Side-chain swaps in a nanobody modelled against a RidA family protein

The starting design is a 116-residue nanobody (VHH) that sets all three CDR loops against a RidA family protein from Chloroflexota. Every structure and outcome here comes from computation, not from an assay.

Target sequence: MAITLINPPALARPSGFSHGILVTGGRLLFLSGQTASNAEGRIVAPGDLVAQYEQVLRNLQAVVESAGGTMQDIVKMTIFVSNRDDYHAHLKQLGKVHRSFFGIYYPATALFEISRFFQDEALIEIEGLAVIGSDE

Starting nanobody: EVKLVESGGGLVQPGGSLRLSCAASGSITSKFILGWYRQTPGKQRDLVADIGRYGQTEYGDSVKGRFTISRDNTKNTVYLQMNSLKPEDTAVYYCYGWLSPDVQYWGQGTQVTVSS

Backbone model:
Amino acid sequence: MAITLINPPALARPSGFSHGILVTGGRLLFLSGQTASNAEGRIVAPGDLVAQYEQVLRNLQAVVESAGGTMQDIVKMTIFVSNRDDYHAHLKQLGKVHRSFFGIYYPATALFEISRFFQDEALIEIEGLAVIGSDE
Amino acid sequence: EVKLVESGGGLVQPGGSLRLSCAASGSITSKFILGWYRQTPGKQRDLVADIGRYGQTEYGDSVKGRFTISRDNTKNTVYLQMNSLKPEDTAVYYCYGWLSPDVQYWGQGTQVTVSS
Repeated sequence: MAITLINPPALARPSGFSHGILVTGGRLLFLSGQTASNAEGRIVAPGDLVAQYEQVLRNLQAVVESAGGTMQDIVKMTIFVSNRDDYHAHLKQLGKVHRSFFGIYYPATALFEISRFFQDEALIEIEGLAVIGSDE
Repeated sequence: EVKLVESGGGLVQPGGSLRLSCAASGSITSKFILGWYRQTPGKQRDLVADIGRYGQTEYGDSVKGRFTISRDNTKNTVYLQMNSLKPEDTAVYYCYGWLSPDVQYWGQGTQVTVSS
């Protein structure tokens, strides 16, 4: 399996994402949308976007690791938020959470504000795609 | 047993160069982010540079343009080329390996002293 980050100099330098990720080989893992649900199915930390983001990434980590991967195997994410201005107001704190799960790696990412989530307490949901392979 | 073993530290004059090496042992693989932090007495460890699994790099503001990080996955080794050294670069330099929030390792550190 080979992964190449694609960030053409003709495009603006990306901040918090990669413009493209080219993959050769590996096994596809489709990641269902994760909200900040705990093991009992309840949204943690109502009203706290940063805490919910951390729980969402922990949930994605659990899925990827169960398939034998790491968070760096997530190649694509779509991030849905309830309030884009709240997201913008917490970029530094959200960036610290991101770094604690991805290090200096950034999946190809889109972010959108949406009207409502399935659960009223959810502030953020992330779906994605990972490619799992032997890199030895 | 997981180990990160630094080498290449020492005394160097201002304007000089040093190359640090860090050899990673068995369970630290090419999947790890590898890098260097430094610490002066009484201060927190500061990022110097790191290099990701796919070759992406990050540098601390004070070392951009002077230091270059690289890795050799066949030797499981990360290098820090330090050019145009200043007295302010004097510190203990720590090798660092990161795979996930739950899997991280540190080396023992190597002293770099920049003095006339």

Numbering runs sequentially along each chain, not by an antibody scheme. In CDR1, I33 rests on the target's G103. In CDR2, D50 and E58 form salt bridges with the target's R99, R53 pairs with target D73, and Y54 lies on target strand residues I3 and L5. In CDR3, W98 covers the end of a target helix, from S100 to G103, while D102 reaches the target's R58 and Q61. Each trial starts from the best design so far, and swaps always name nanobody residues.

Trial 1. I33Q/W98L replaces the CDR1 isoleucine on target G103 and the CDR3 tryptophan on target S100, F101, F102 and G103. Against the starting design, the pair likely wins on binding, and both swaps are carried forward. Q33 keeps target G103, adds packing on I104 and hydrogen-bonds to the I104 backbone. L98 only grazes the target, and D102 loses its hydrogen bond to target Q61. The glutamine's new bond may outweigh these losses, but neither swap is tested alone.

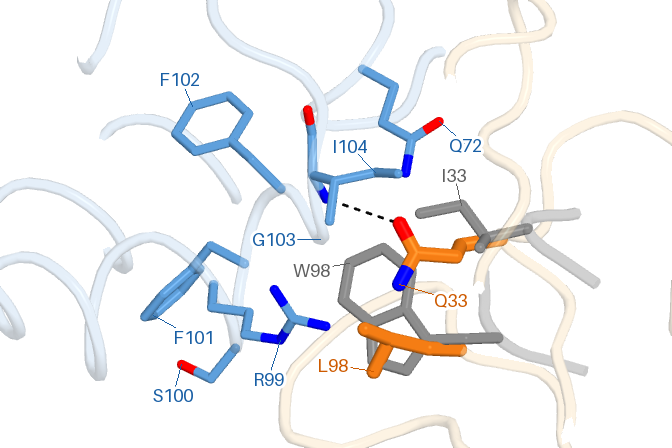
I33Q and W98L beside target residues R99 to I104, with old side chains in gray, new ones in orange and the target's residues in blue. Throughout, dashed lines are the polar contacts of just the one model drawn; the text counts only contacts that most of the models share.

Trial 2. Q33N/P101I shortens the glutamine at target G103 and I104 and replaces the CDR3 proline lying on target S100 and F101. One would expect this variant to bind more weakly than the best design so far, and it is dropped. N33 keeps the backbone hydrogen bond but no longer packs against target I104. I101 adds contact with target R58 and a main-chain hydrogen bond to target S100. Shorter reach at 33 or lost proline stiffness at 101 could be responsible.

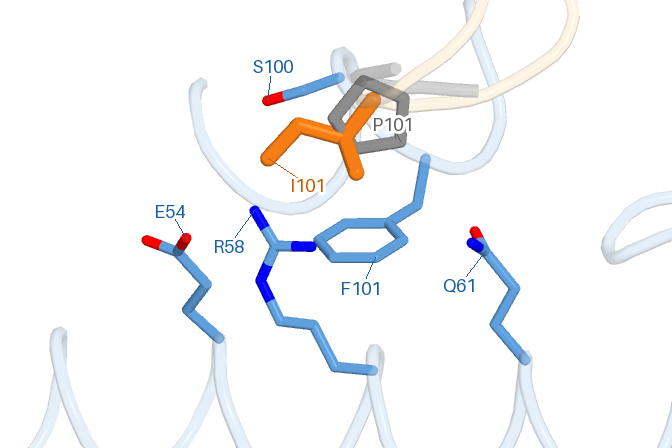
P101I with target R58, Q61, S100 and F101.

Trial 3. D102P replaces the CDR3 aspartate that forms a salt bridge with target R58. Following the swap, predicted binding is sharply reduced, so the aspartate stays. The variant has no reliable placement on the target. Proline removes the charge and constrains the backbone, and either could unsettle the loop.

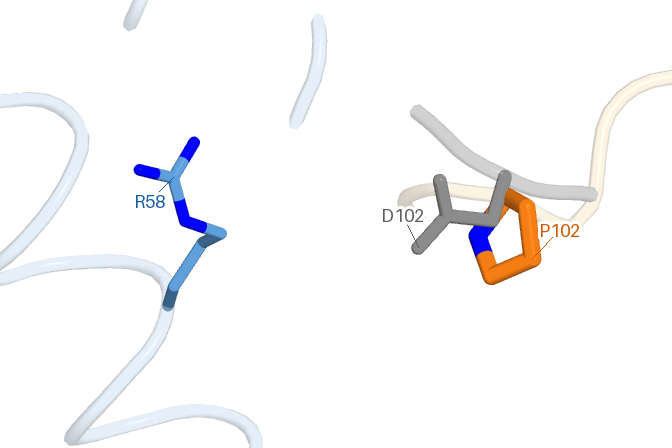
D102P with target R58.

Trial 4. G52R/Y54W enlarges two CDR2 residues: a glycine that brushes target I104, and a tyrosine that lies on target I3, L5 and Y105 and hydrogen-bonds to the Q72 backbone. The pair yields a binder predicted to grip far less firmly, and it is discarded. No trustworthy complex emerges. Crowding is plausible, though it cannot be assigned to either swap.

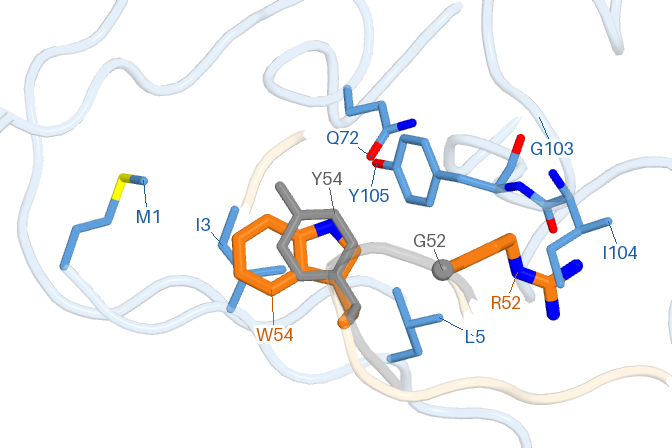
G52R and Y54W laid onto the earlier design's pose, with target I3, L5, Q72, I104 and Y105.

Trial 5. Y54V puts a small branched hydrocarbon in place of that same tyrosine. Against the best design so far, it likely ties on binding, and the tyrosine is retained. V54 still covers target I3 and L5 but gives up Y105 and the bond to Q72. Meanwhile R53 hydrogen-bonds to the target's Q72 backbone and K31 pairs with target D73, which may compensate.

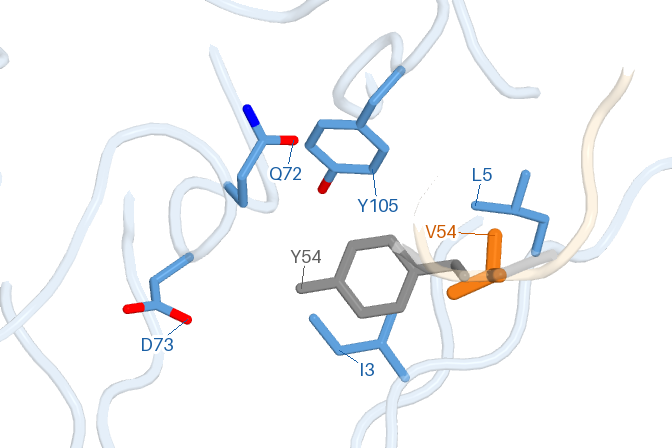
Y54V with target I3, L5, Q72, D73 and Y105.

Trial 6. T57I changes a CDR2 threonine that has only glancing contact with target I104. One would expect this variant to bind much more tightly, and it becomes the best design so far. I57 itself still hardly meets the target. The new hydrogen bonds lie elsewhere, from R53 to target T70 and from D102 to target Q61. Isoleucine may steady CDR2 in a useful shape, but its own contacts do not explain so large a gain.

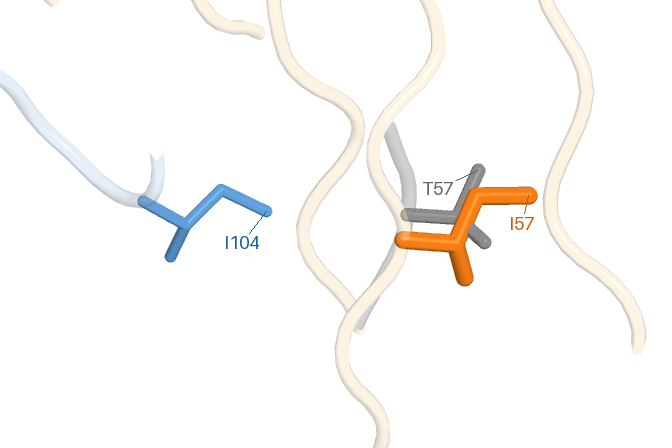
T57I with target I104.

Trial 7. G52Y puts an aromatic ring on the glycine next to target I104. Following the swap, modelled binding is greatly reduced, and the glycine is kept. The nanobody cannot be placed with confidence. This time position 52 changes alone, suggesting too little room there for a ring.

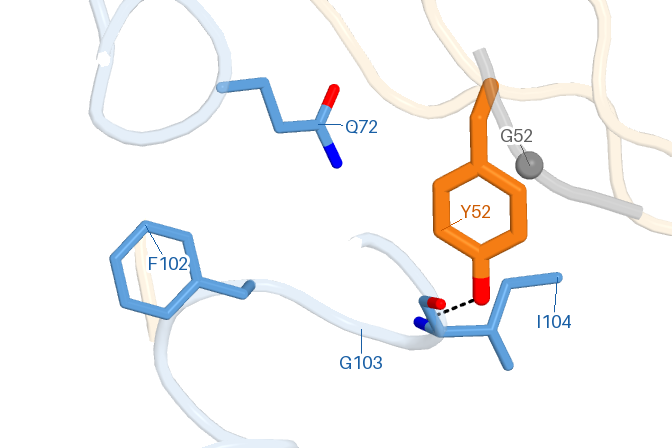
G52Y with target Q72, F102, G103 and I104.

Trial 8. G52N gives the same glycine a short polar amide. It yields a binder expected to grip about as firmly as the best design so far, and it is not adopted. N52 packs against target I104, while Q56 loses touch with target Y105. A compact side chain apparently fits, trading one contact for another.

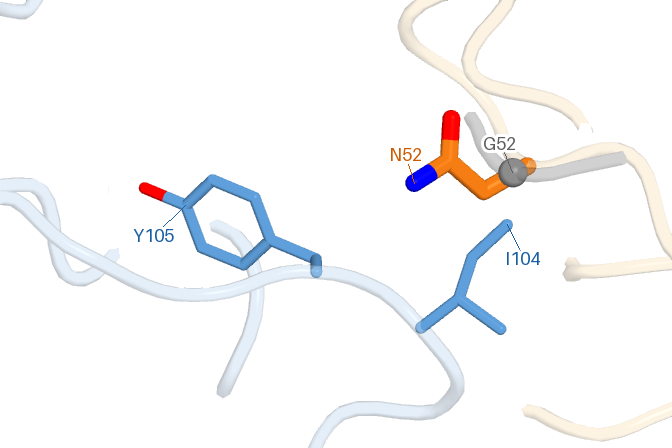
G52N with target I104 and Y105.

Trial 9. S100H enlarges a CDR3 serine that only skims the target's Q61 and S100. Against the best design so far, it likely loses on binding, and the serine remains. H100 packs against target Q61, but D102 loses its hydrogen bond to that residue. The ring may be getting in its neighbour's way.

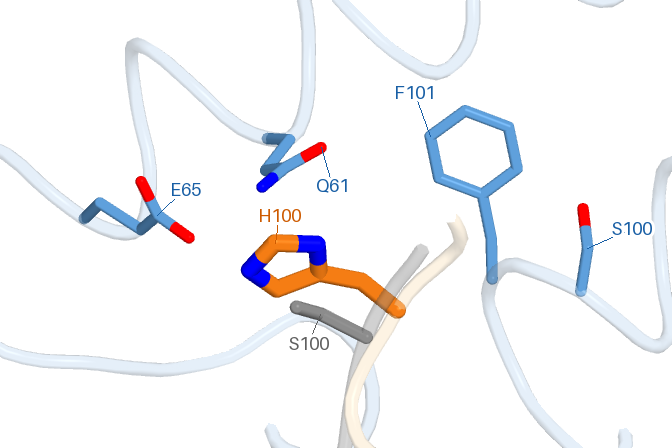
S100H with target Q61, E65, S100 and F101.

Trial 10. R53N/Q56E changes two CDR2 residues: the arginine bonded to target T70 and D73, and the glutamine lying on target L5, I104 and Y105. One would expect the variant to bind far more weakly, and neither swap is kept. N53 merely rests on target Q72, though K31 picks up a salt bridge with target D73. E56 keeps the glutamine's packing, and D102 lets go of target Q61. Losing the arginine's bonds and placing a charge on a greasy patch are both plausible costs.

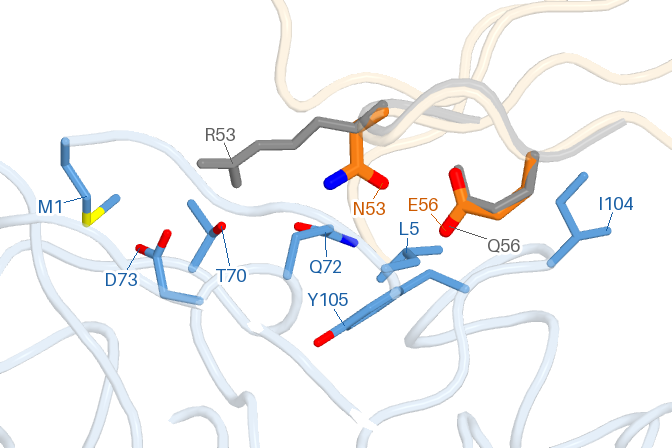
R53N and Q56E with target L5, T70, Q72, D73, I104 and Y105.

Trial 11. Y54E/E58Q puts an acid in place of the tyrosine on target I3, L5 and Y105, and neutralizes the glutamate that pairs with target R99 and leans on I104. Following these swaps, computed binding drops steeply, and both are discarded. No dependable binding mode is found. A carboxylate suits the hydrophobic strand poorly and an amide cannot form a salt bridge, so either might be to blame.

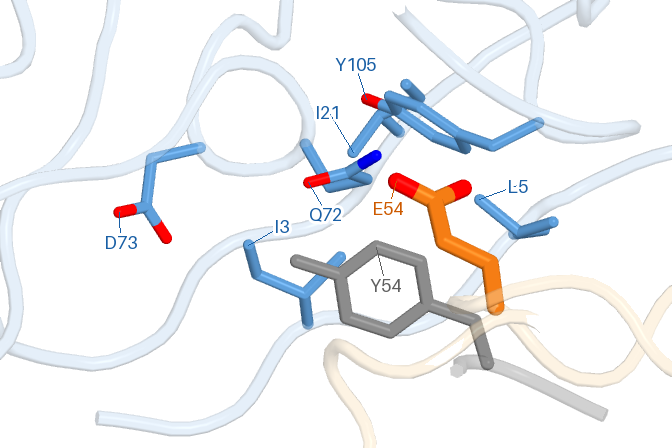
Y54E laid onto the earlier design's pose, with target I3, L5, Q72, D73 and Y105.

Trial 12. D102P is tried in the design carrying I57, where the aspartate bonds to both target R58 and Q61. It yields a binder predicted to grip far less firmly, and the aspartate stays. P102 makes no persistent contact, and a new hydrogen bond from the P101 backbone to target Q61 apparently cannot make up for it. As in trial 3, lost polar contacts and backbone strain are both candidates.

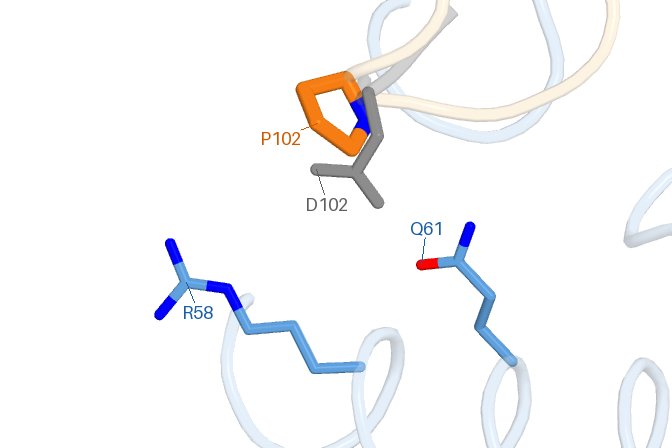
D102P with target R58 and Q61.

Trial 13. R53P/L99I replaces the arginine that holds target T70 and D73, along with a CDR3 leucine whose backbone hydrogen-bonds to target Q72. Against the best design so far, the pair likely loses heavily on binding and is set aside. I99 keeps its backbone bond and packs against target T70. P53 touches target Q72 and Y105 but has none of the arginine's bonds, and K31 again takes up target D73. Q33 loses its packing on target I104, and D102 its bond to target Q61. Together with trial 10, this casts suspicion on removing R53, though neither trial isolates it.

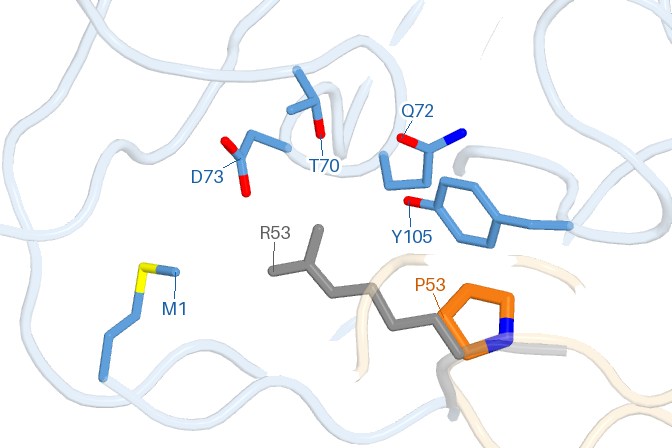
R53P with target T70, Q72, D73 and Y105.

Trial 14. G52L places a branched hydrophobic side chain on the glycine beside target I104. One would expect this variant to bind far more weakly, so the glycine remains. The model settles on no credible complex. Since asparagine is tolerated and tyrosine is not, the space may admit a flat, polar amide but not leucine's slightly bulkier fork.

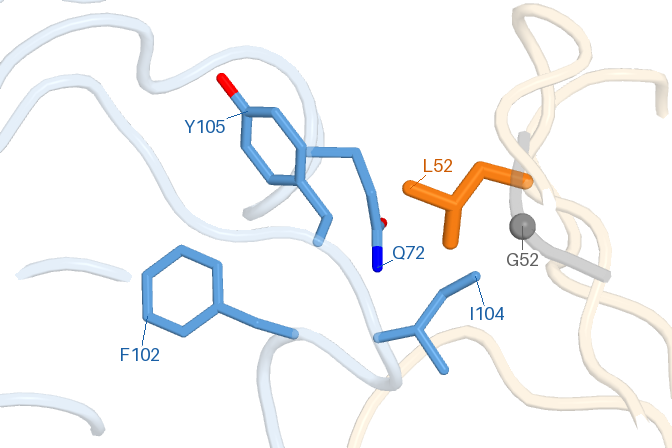
G52L with target Q72, F102, I104 and Y105.

Trial 15. L98F changes the CDR3 leucine that only grazes target R99, S100 and G103. Following the swap, predicted binding is enhanced, and this becomes the best design so far. F98 lies across target S100, F101, F102 and G103, as the original tryptophan did. P101 gains contact with target Q61, though Q56 loses target Y105 and D102 comes close to the like charge of target E65. The broad ring probably covers the helix end better than leucine can.

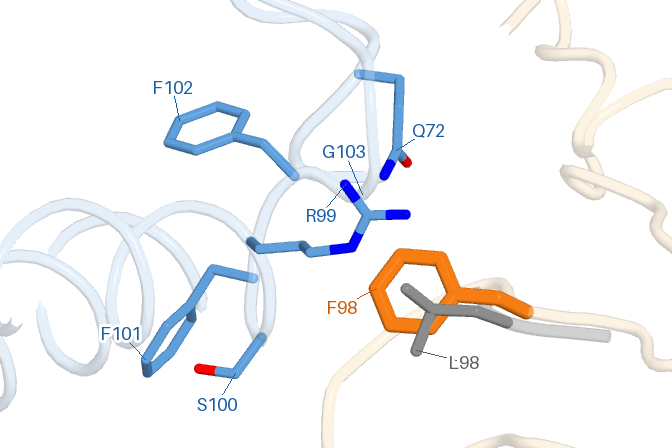
L98F with target residues R99 to G103.

Trial 16. E58D shortens the CDR2 glutamate that pairs with target R99 and leans on target I104. It yields a binder expected to grip about as firmly, and the glutamate is retained. D58 keeps both interactions, suggesting that either length of acid can reach the flexible arginine.

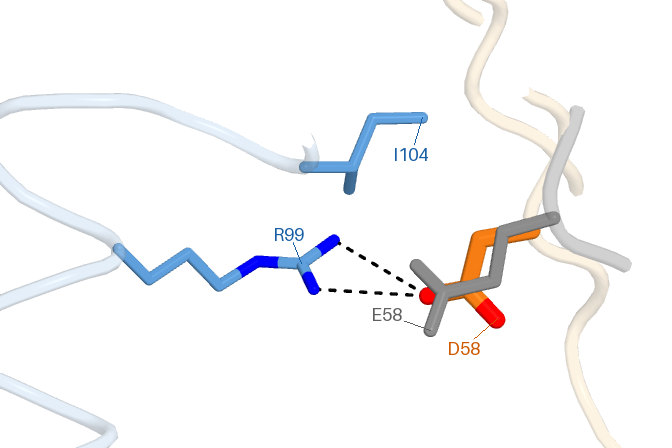
E58D with target R99 and I104.

Trial 17. Y54T replaces the tyrosine, which now spans target M1, I3, L5 and Y105 and still bonds to the Q72 backbone. Against the best design so far, it likely loses on binding, and the tyrosine stays. T54 keeps only target I3 and L5, and R53 loses its bond to target T70. The similarly sized valine tied, perhaps because it is more hydrophobic and its neighbours made new bonds, although it was tried in an earlier design.

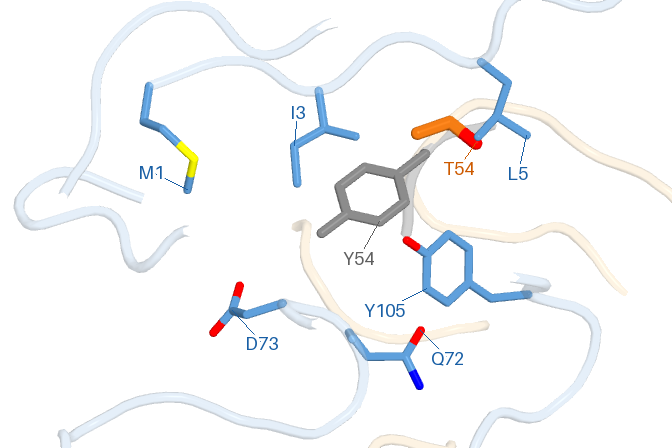
Y54T with target M1, I3, L5, Q72 and Y105.

Trial 18. S100R puts a long, positive side chain on the CDR3 serine that skims target Q61, E65 and S100. One would expect this variant to bind far more weakly, and it is dropped. R100 also only skims those residues and forms no salt bridge with target E65. P101 and D102 both lose their hold on target Q61. As with histidine, a larger residue here seems to disturb its neighbours.

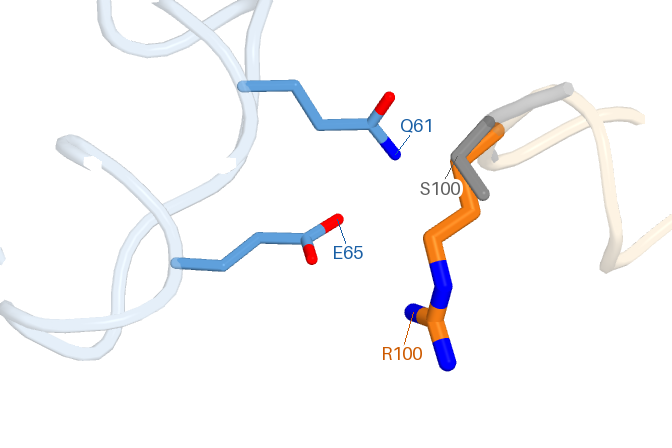
S100R with target Q61 and E65.

The best design overall is the one from trial 15, carrying I33Q/T57I/W98F relative to the start. It is predicted to bind far more strongly than the starting nanobody, and its interface is modelled with confidence.

Final nanobody: EVKLVESGGGLVQPGGSLRLSCAASGSITSKFQLGWYRQTPGKQRDLVADIGRYGQIEYGDSVKGRFTISRDNTKNTVYLQMNSLKPEDTAVYYCYGFLSPDVQYWGQGTQVTVSS

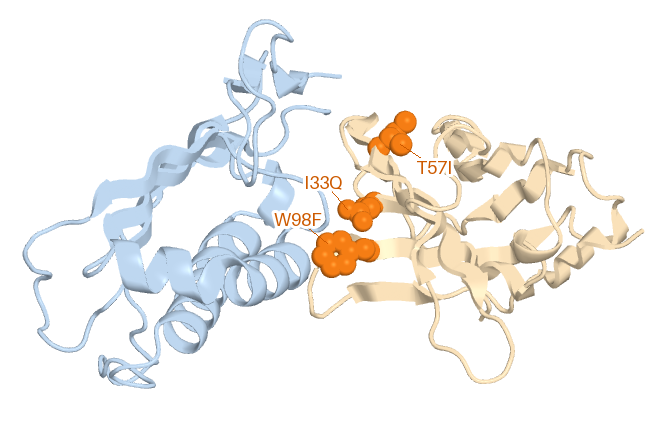
The whole final complex, with the target in pale blue, the nanobody in pale orange and the side chains that differ from the start as orange spheres.

The predictions favor a binder that covers the target's helix end and adjoining loop, S100 to Y105, with charged partners around it. At nanobody position 98, phenylalanine does better than leucine. Glutamine at 33 both packs against target I104 and bonds to its backbone, though its benefit is never isolated. Isoleucine at 57 gives the largest predicted gain, apparently indirectly.

In CDR2, the models favor acids at 50 and 58 facing target R99, with either glutamate or aspartate at 58, and arginine at 53 for target T70, D73 and, in the final complex, D135. Position 54 suits a hydrophobic side chain over target I3 and L5, with tyrosine reaching further than valine, and neutral Q56 lies on target L5 and I104. In CDR3, L99 meets target T70 and Q72, P101 lies on target Q61, S100 and F101, and D102 bonds to target Q61, although its earlier salt bridge with target R58 is absent from the final model.

The swaps to avoid, by these predictions, are tyrosine or leucine at 52, threonine at 54, histidine or arginine at 100, and proline at 102. Removing R53, adding an acid at 54 or 56, and neutralizing E58 also look risky, but each is seen only alongside another swap.